The target is Immunity protein 53, from bacteria, possibly a single domain of it: MKNFQWLENWYESHHDGDWEHTYGIRIETIDNPGWKIEIDIAETKFENLEQIFCLIENNENDWHGIEIKNKKYTAVGDIKKLDFLIGKFRNIISTFSKKIIVAFEE

The starting binder is a nanobody, numbered sequentially along its chain: EVQLVESGGGQVETGGSLRLSCQASGSLDILDRMAWFRQRPGKEREFVATIQIYNGKATYGSSVKGRFTISRDNAKSTVYLQMNSLKPEDTAVYYCYAINPDVKSWGQGTQVTVSS

In silico complex, binder last:
């Protein structure tokens, strides 16, 4: 499944006629140049995830940063990173979901 | 892959009550949301109620709000639809639905018939 389709499915999994009036997904360009993506995780099973902002910068054309704070995934990256930043969110969600599955197998 | 099995459908008179059940083949905690939809004869499938698995928050279609209640029992891997004050227009096949970003599953449906 492509990362963009996965993100559509993530939104479908959480909108219920109420949640989407307060929360959602924001994708915008930034003057660095690059991308910024914000994904609300409030009132989901992921809402207590936290990650300190971590910048990885290989050069001026290859960089990204991600954090999870205040019930929100926030990620930034260079002009080639939009799909990559969605993929980082997908991996975080998938990793946490595996921990939930293991806990229930006992 | 999650399998869903509905039960509790049947015939009831106007003003009566029924309780539908939907049992999932695994833990509900792997799901984000479950829902009930219904399909009246000759009509498209329509939203009835949904519940967020994490916090139990429920939302309802306007035609059933105040009369129907969705709930869950995580220990039994089951979601319920309590239907009160039933009307002939509630006659439909009721379908259970479950979703997370990797899984979308429908039950086979259970018939509810409300007689005058």

All structures and binding effects here are model predictions, so experiments could show something different.

## Variant 1: Tyr97Lys

With Tyr97Lys in the binder's CDR3, computed binding goes down sharply. The tyrosine hydrogen-bonds to target Glu12. A lysine might be expected to pair with that carboxylate, but the variant cannot be placed reliably on the target, so there are no new contacts to explain the loss. The starting design remains the parent sequence.

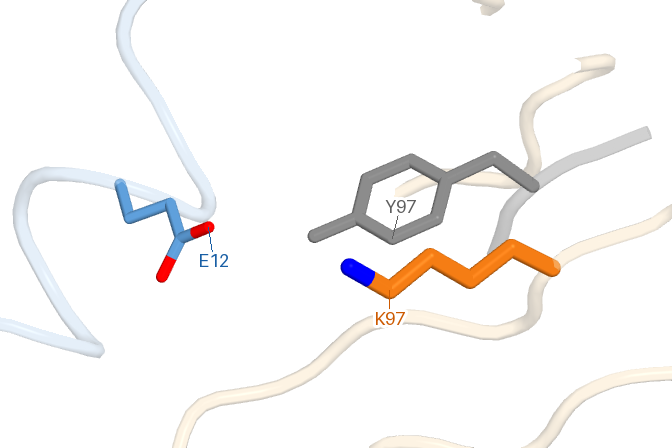
Tyr97Lys is shown with the old side chain in gray, the new one in orange and target Glu12 in blue. Throughout, dashed lines are the polar contacts of just the one model drawn; the text counts only contacts that most of the models share.

## Variant 2: Tyr54Gln

Tyr54Gln, in CDR2, sends computed binding far down and is discarded. The tyrosine lies against target Thr44, Lys45 and Glu47 and hydrogen-bonds to Glu47, whereas the glutamine variant has no dependable modelled complex. Glutamine can still form hydrogen bonds, so the missing feature may be the broad aromatic surface that covers this target loop.

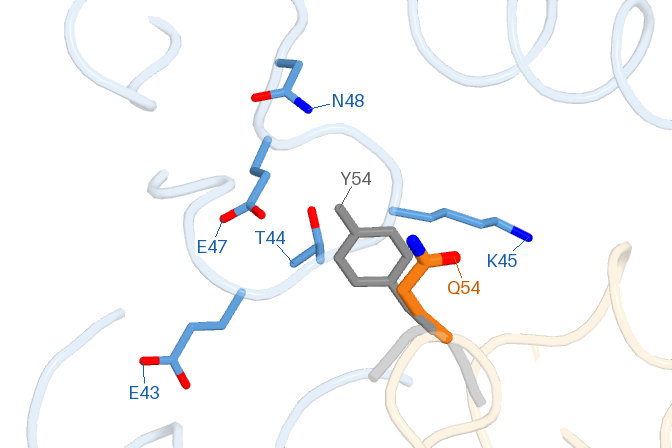
Tyr54Gln is shown beside target Glu43, Thr44, Lys45, Glu47 and Asn48.

## Variant 3: Ile30Arg

Computed binding goes down with Ile30Arg in CDR1. Arginine still touches target Ile101, but the backbone hydrogen bond from this position to target Lys45 disappears. Elsewhere, binder Gln52 loses its hydrogen bond to target Asp16, while binder Asp32 and Lys57 gain contacts with target Ser13 and Asp18, respectively. A long, charged side chain is probably a poorer neighbour for the target's hydrophobic isoleucine. The parent sequence keeps Ile30.

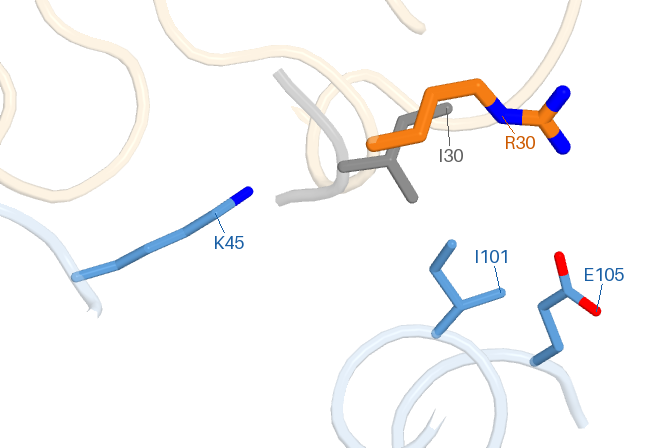
Ile30Arg appears with target Lys45, Ile101 and Glu105.

## Variant 4: Ile99Thr

The CDR3 substitution Ile99Thr brings computed binding down steeply. Isoleucine rests against both Glu12 and Ser13 on a target helix, but threonine reaches only Ser13. Binder Asp32 gains a hydrogen bond to target Ser13, and binder Gln52 loses one to target Asp16. The smaller, more polar side chain seems to fit the helix surface less well, and Ile99 stays in the parent sequence.

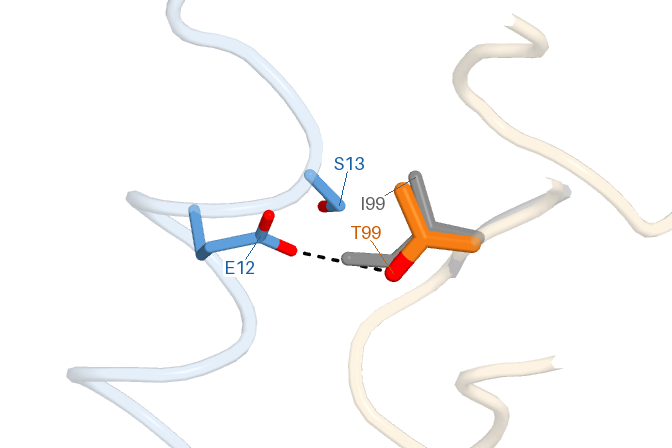
Ile99Thr is drawn next to target Glu12 and Ser13.

## Variant 5: Ser27Arg

With Ser27Arg in CDR1, computed binding goes up. Both serine and arginine lie against target Phe104, so the contacts alone do not account for the gain. Arginine may offer the aromatic ring more surface, or a cation–π interaction, though that is an inference from general chemistry. This variant becomes the parent sequence.

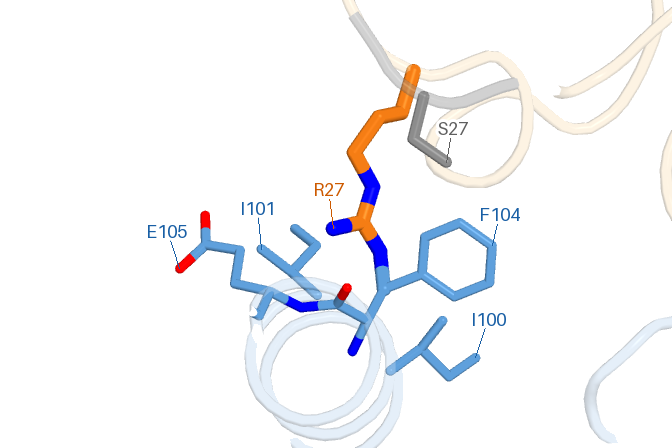
Ser27Arg is shown with target Ile100, Ile101, Phe104 and Glu105.

## Variant 6: Gln52Arg

Computed binding goes up when CDR2 carries Gln52Arg. Glutamine hydrogen-bonds to the backbone of target His14. Arginine keeps that bond and reaches more of the target, adding hydrogen bonds to the His14 side chain and Glu43 backbone, a salt bridge with Asp16, and packing against Trp19 and Glu43.

Binder Ile30 also gains a hydrogen bond to target Lys45, as do binder Asp32 and Arg33 to target Ser13. Binder Lys57 gives up its salt bridge with target Asp16, and binder Tyr97 its hydrogen bond to target Glu12. Reaching the second target loop at Glu43 plausibly helps, although many contacts shift together. Arg52 joins Arg27 in the parent sequence.

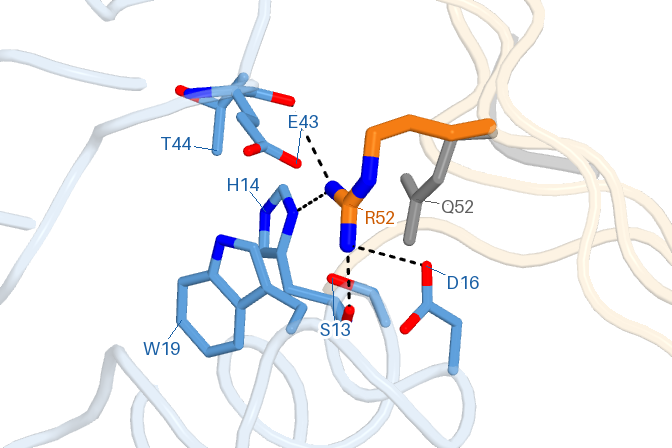
Gln52Arg is shown among target Ser13, His14, Asp16, Trp19, Glu43 and Thr44.

## Variant 7: Ile99Phe

Ile99Phe in CDR3 takes computed binding a long way down. Phenylalanine contacts target Glu12 and Ser13 just as isoleucine does, but other parts of the interface loosen. Binder Asp32 and Thr50 lose packing against target His14 and Asp16, respectively, and binder Arg33 loses its bond to the target Ser13 backbone. Only binder Arg52 gains packing, against target His14. Since threonine also fares badly, the site appears to need isoleucine's size and shape, and the parent sequence retains it.

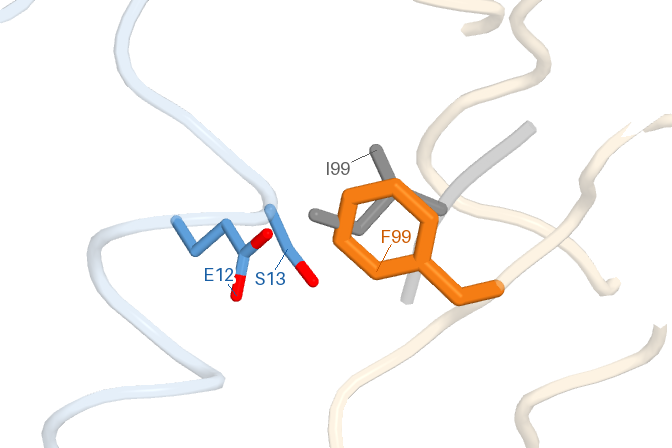
Ile99Phe appears beside target Glu12 and Ser13.

## Variant 8: Arg52Asn

Arg52Asn, in CDR2, leaves computed binding about level. Of arginine's contacts with target His14, Asp16, Trp19 and Glu43, asparagine keeps only the hydrogen bond to the Glu43 backbone, while binder Lys57 recovers its salt bridge with target Asp16. That backbone bond, which glutamine lacks, may matter more than arginine's other contacts, or the lysine may compensate for them. Arg52 is carried forward.

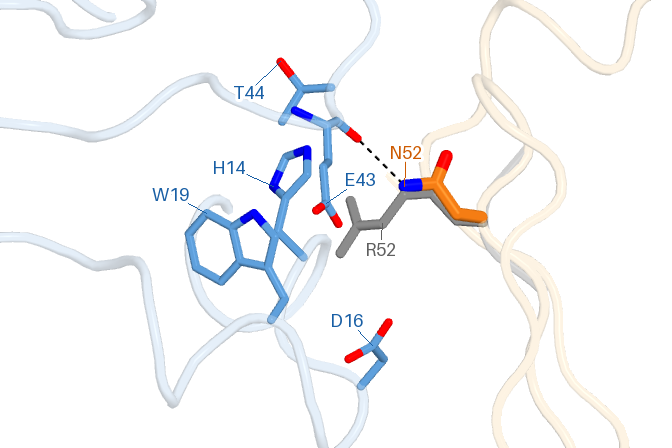
Arg52Asn is drawn with target His14, Asp16, Trp19, Glu43 and Thr44.

## Variant 9: Arg33Asp

Reversing a CDR1 charge with Arg33Asp drives computed binding down sharply. Arginine hydrogen-bonds to the backbone of target Glu12, Ser13 and His15, where a helix runs into a loop. Aspartate cannot donate those bonds, and it puts a negative charge near target Asp16. Binder Arg52 also loses packing against target Trp19 and Glu43, and trades a hydrogen bond to target His14 for packing. Lost bonds and repulsion probably both contribute, and the substitution is dropped.

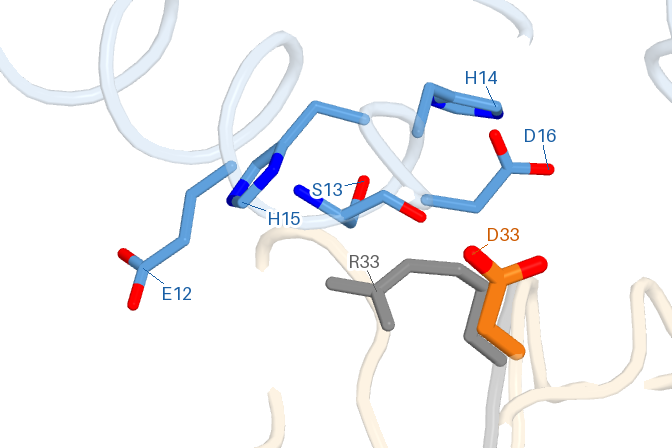
Arg33Asp is shown along the target stretch from Glu12 to Asp16.

## Variant 10: Pro101Asn

Computed binding goes down with the CDR3 substitution Pro101Asn. Proline sits against target Trp6, Asn9 and Trp10, and its backbone hydrogen-bonds to Asn9. Asparagine touches only the tryptophans. Binder Asp29 and Ile30 also lose their backbone bonds to target Lys45, and binder Arg33 its packing against target Ser13. A rigid, nonpolar ring likely suits this aromatic patch better than a flexible amide, and the parent sequence is unchanged.

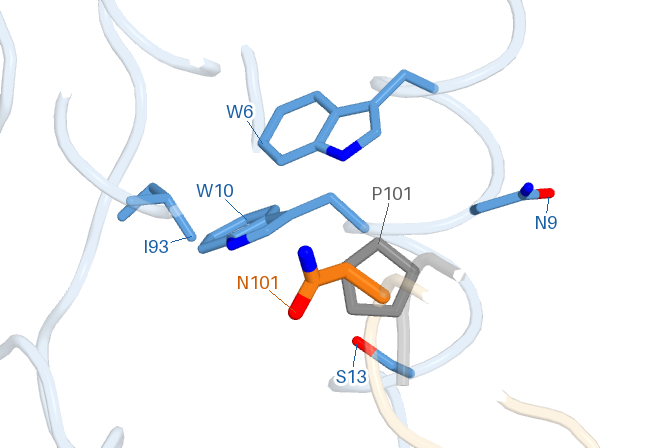
Pro101Asn appears with target Trp6, Asn9, Trp10, Ser13 and Ile93.

## Variant 11: Asn100Tyr

With Asn100Tyr in CDR3, computed binding goes down by a wide margin. The asparagine only grazes target Ser13, and the tyrosine variant yields no trustworthy bound arrangement, so contacts offer little explanation. The bulky ring might disturb the loop between binder Ile99 and Pro101, both of which are sensitive to change. The parent sequence keeps Asn100.

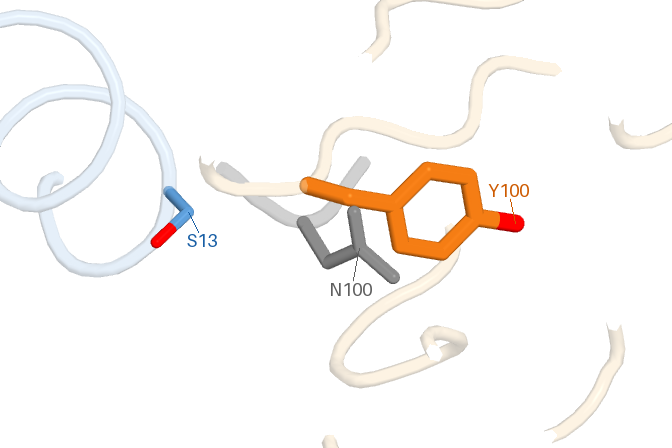
Asn100Tyr is drawn near target Ser13.

## Variant 12: Asp29Glu

Asp29Glu lengthens a CDR1 side chain by one methylene, and computed binding goes up. The aspartate residue bonds through its backbone to target Lys45, whereas glutamate lies against target Phe104. Binder Ile30 also loses its backbone bond to target Lys45. With the charge unchanged, the gain may come from the extra reach toward the phenylalanine, which would have to outweigh the lost bonds. Glu29 enters the parent sequence alongside Arg27 and Arg52.

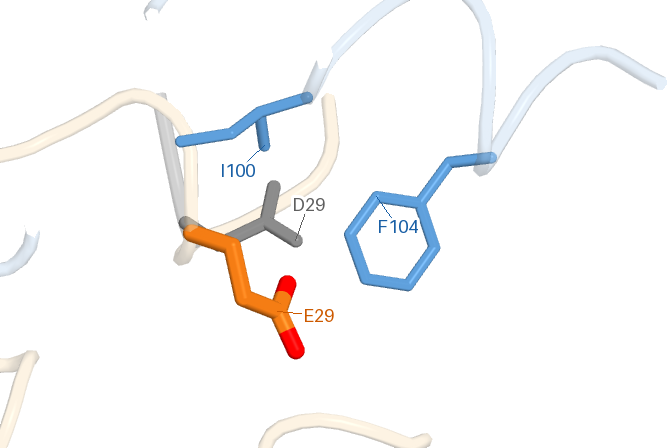
Asp29Glu is shown beside target Ile100 and Phe104.

## Variant 13: Asp102Leu

Computed binding hardly moves with Asp102Leu in CDR3. Aspartate hydrogen-bonds to target Trp6, while leucine merely brushes target Met1 and Trp6. Neither the hydrogen bond nor the negative charge seems to contribute much here. The parent sequence stays as it is.

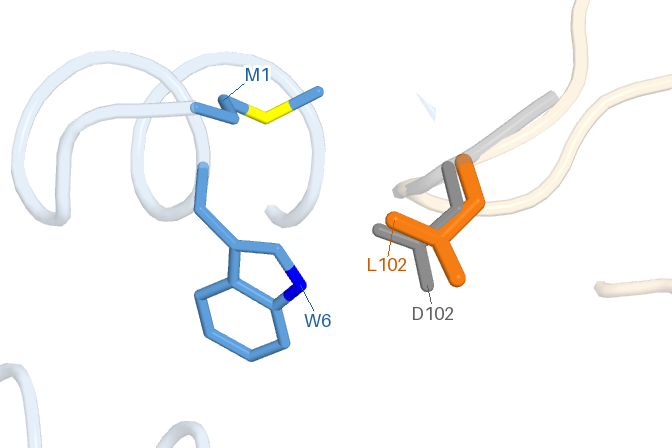
Asp102Leu appears with target Met1 and Trp6.

## Variant 14: Leu31Phe

Leu31Phe in CDR1 leaves computed binding essentially unchanged. The backbone hydrogen bond from this position to target Lys45 gives way to a faint contact, but binder Glu29 and Ile30 gain backbone bonds to the same lysine. Neighbouring CDR1 residues appear able to stand in for one another in holding it. The substitution is not carried forward.

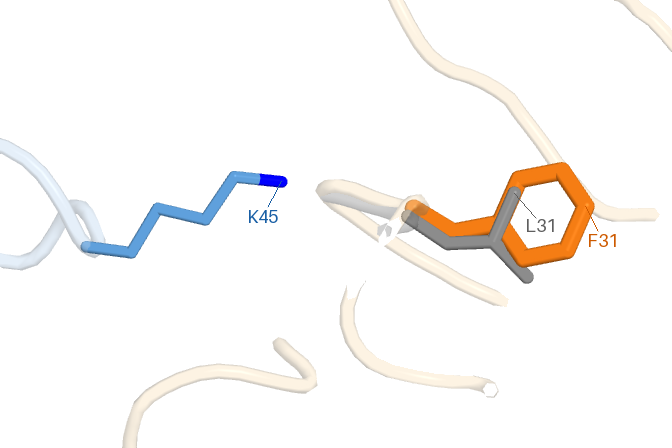
Leu31Phe is drawn next to target Lys45.

## Variant 15: Arg33Glu

When CDR1 carries Arg33Glu, computed binding goes down heavily. Glutamate lies against target Ser13 and His14, but makes none of arginine's hydrogen bonds to the target backbone and sits close to the like charge of target Asp16. A restored salt bridge between binder Lys57 and that aspartate does not make up the difference. Both acidic replacements fare badly, which suggests that charge and lost hydrogen-bond donors matter more than length. Arg33 remains in the parent sequence.

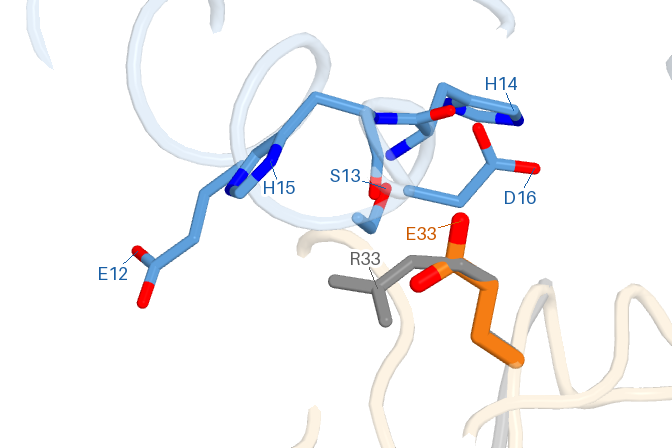
Arg33Glu is shown with target Glu12, Ser13, His14, His15 and Asp16.

## Variant 16: Asp32Ser

Computed binding holds about steady with Asp32Ser in CDR1. Aspartate touches and hydrogen-bonds to target Ser13 and His14, and forms a salt bridge with target Lys45. Serine keeps only the Ser13 contacts, and binder Pro101 loses its packing against target Asn9. The salt bridge thus looks dispensable, perhaps because pairing the charges only just repays the cost of taking them out of water. The parent sequence keeps Asp32.

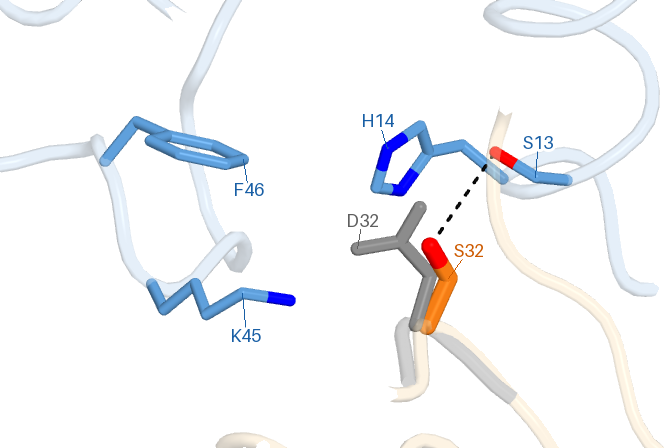
Asp32Ser appears among target Ser13, His14, Lys45 and Phe46.

## Variant 17: Asp102Trp

Asp102Trp in CDR3 makes no appreciable difference to computed binding. The hydrogen bond to target Trp6 is replaced by packing against target Trp6, Ile93 and Ser94, yet the wider contact brings no predicted benefit. Aspartate, leucine and tryptophan all perform similarly, pointing to a tolerant position. Aspartate stays in the parent sequence.

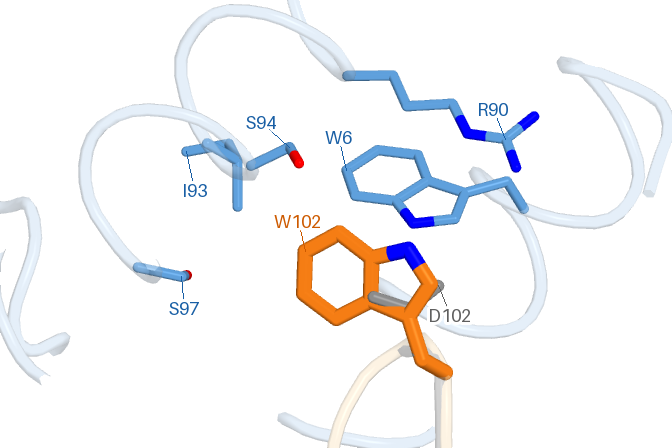
Asp102Trp is drawn with target Trp6, Arg90, Ile93, Ser94 and Ser97.

## Variant 18: Tyr54Asp

With Tyr54Asp in CDR2, computed binding goes down steeply. Tyrosine spans target Glu43, Thr44, Lys45 and Glu47 and hydrogen-bonds to Glu47, while aspartate only touches Lys45 and bonds to its backbone. Binder Glu29 and Tyr97 gain hydrogen bonds to target Lys45 and Glu12, respectively, and binder Arg33 loses one to the target Ser13 backbone. As with glutamine, losing the ring is the likely cause, here possibly compounded by a negative charge near the target's glutamates. The substitution is discarded.

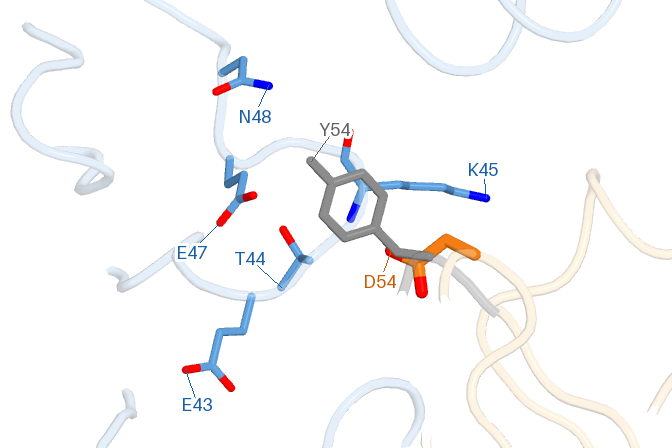
Tyr54Asp is shown beside target Glu43, Thr44, Lys45, Glu47 and Asn48.

## The final design

The best design overall combines Ser27Arg, Asp29Glu and Gln52Arg. Its computed binding is far above that of the starting nanobody, and its interface is predicted with confidence.

Its sequence is: EVQLVESGGGQVETGGSLRLSCQASGRLEILDRMAWFRQRPGKEREFVATIRIYNGKATYGSSVKGRFTISRDNAKSTVYLQMNSLKPEDTAVYYCYAINPDVKSWGQGTQVTVSS

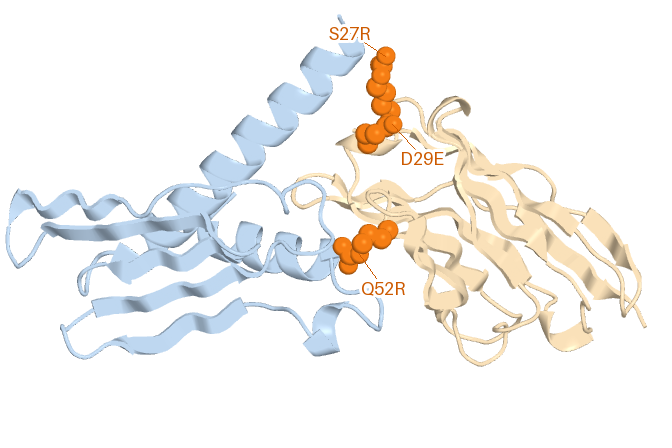
The whole final complex is shown with the target in pale blue, the binder in pale orange and the side chains changed by Ser27Arg, Asp29Glu and Gln52Arg as orange spheres.

## What the target wants from a binder

The predictions favor a binder that holds the target helix from Trp6 to His14, the acidic loop that follows it, and the loop from Glu43 to Glu47. Binder Arg33 supplies a positive charge and hydrogen-bond donors at the end of that helix, and binder Tyr54 lays an aromatic ring across the Glu43 loop. Along the helix, the favored binder residues are compact and nonpolar: isoleucine at 99, and proline at 101 against the target's tryptophans.

Predicted gains come from longer side chains beside target Phe104, namely binder Arg27 and Glu29, and from a residue at binder position 52 that hydrogen-bonds to the target Glu43 backbone, with arginine and asparagine serving about equally. Binder positions 31, 32 and 102 tolerate the substitutions tried, even when their contacts change considerably.

On the binder, the predictions argue against an acidic residue at 33, a smaller polar residue at 54, threonine or phenylalanine at 99, arginine at 30 and asparagine at 101. They also favor keeping binder Tyr97 and Asn100: both have little direct contact with the target in the final design, yet the one substitution tried at each brings computed binding down sharply.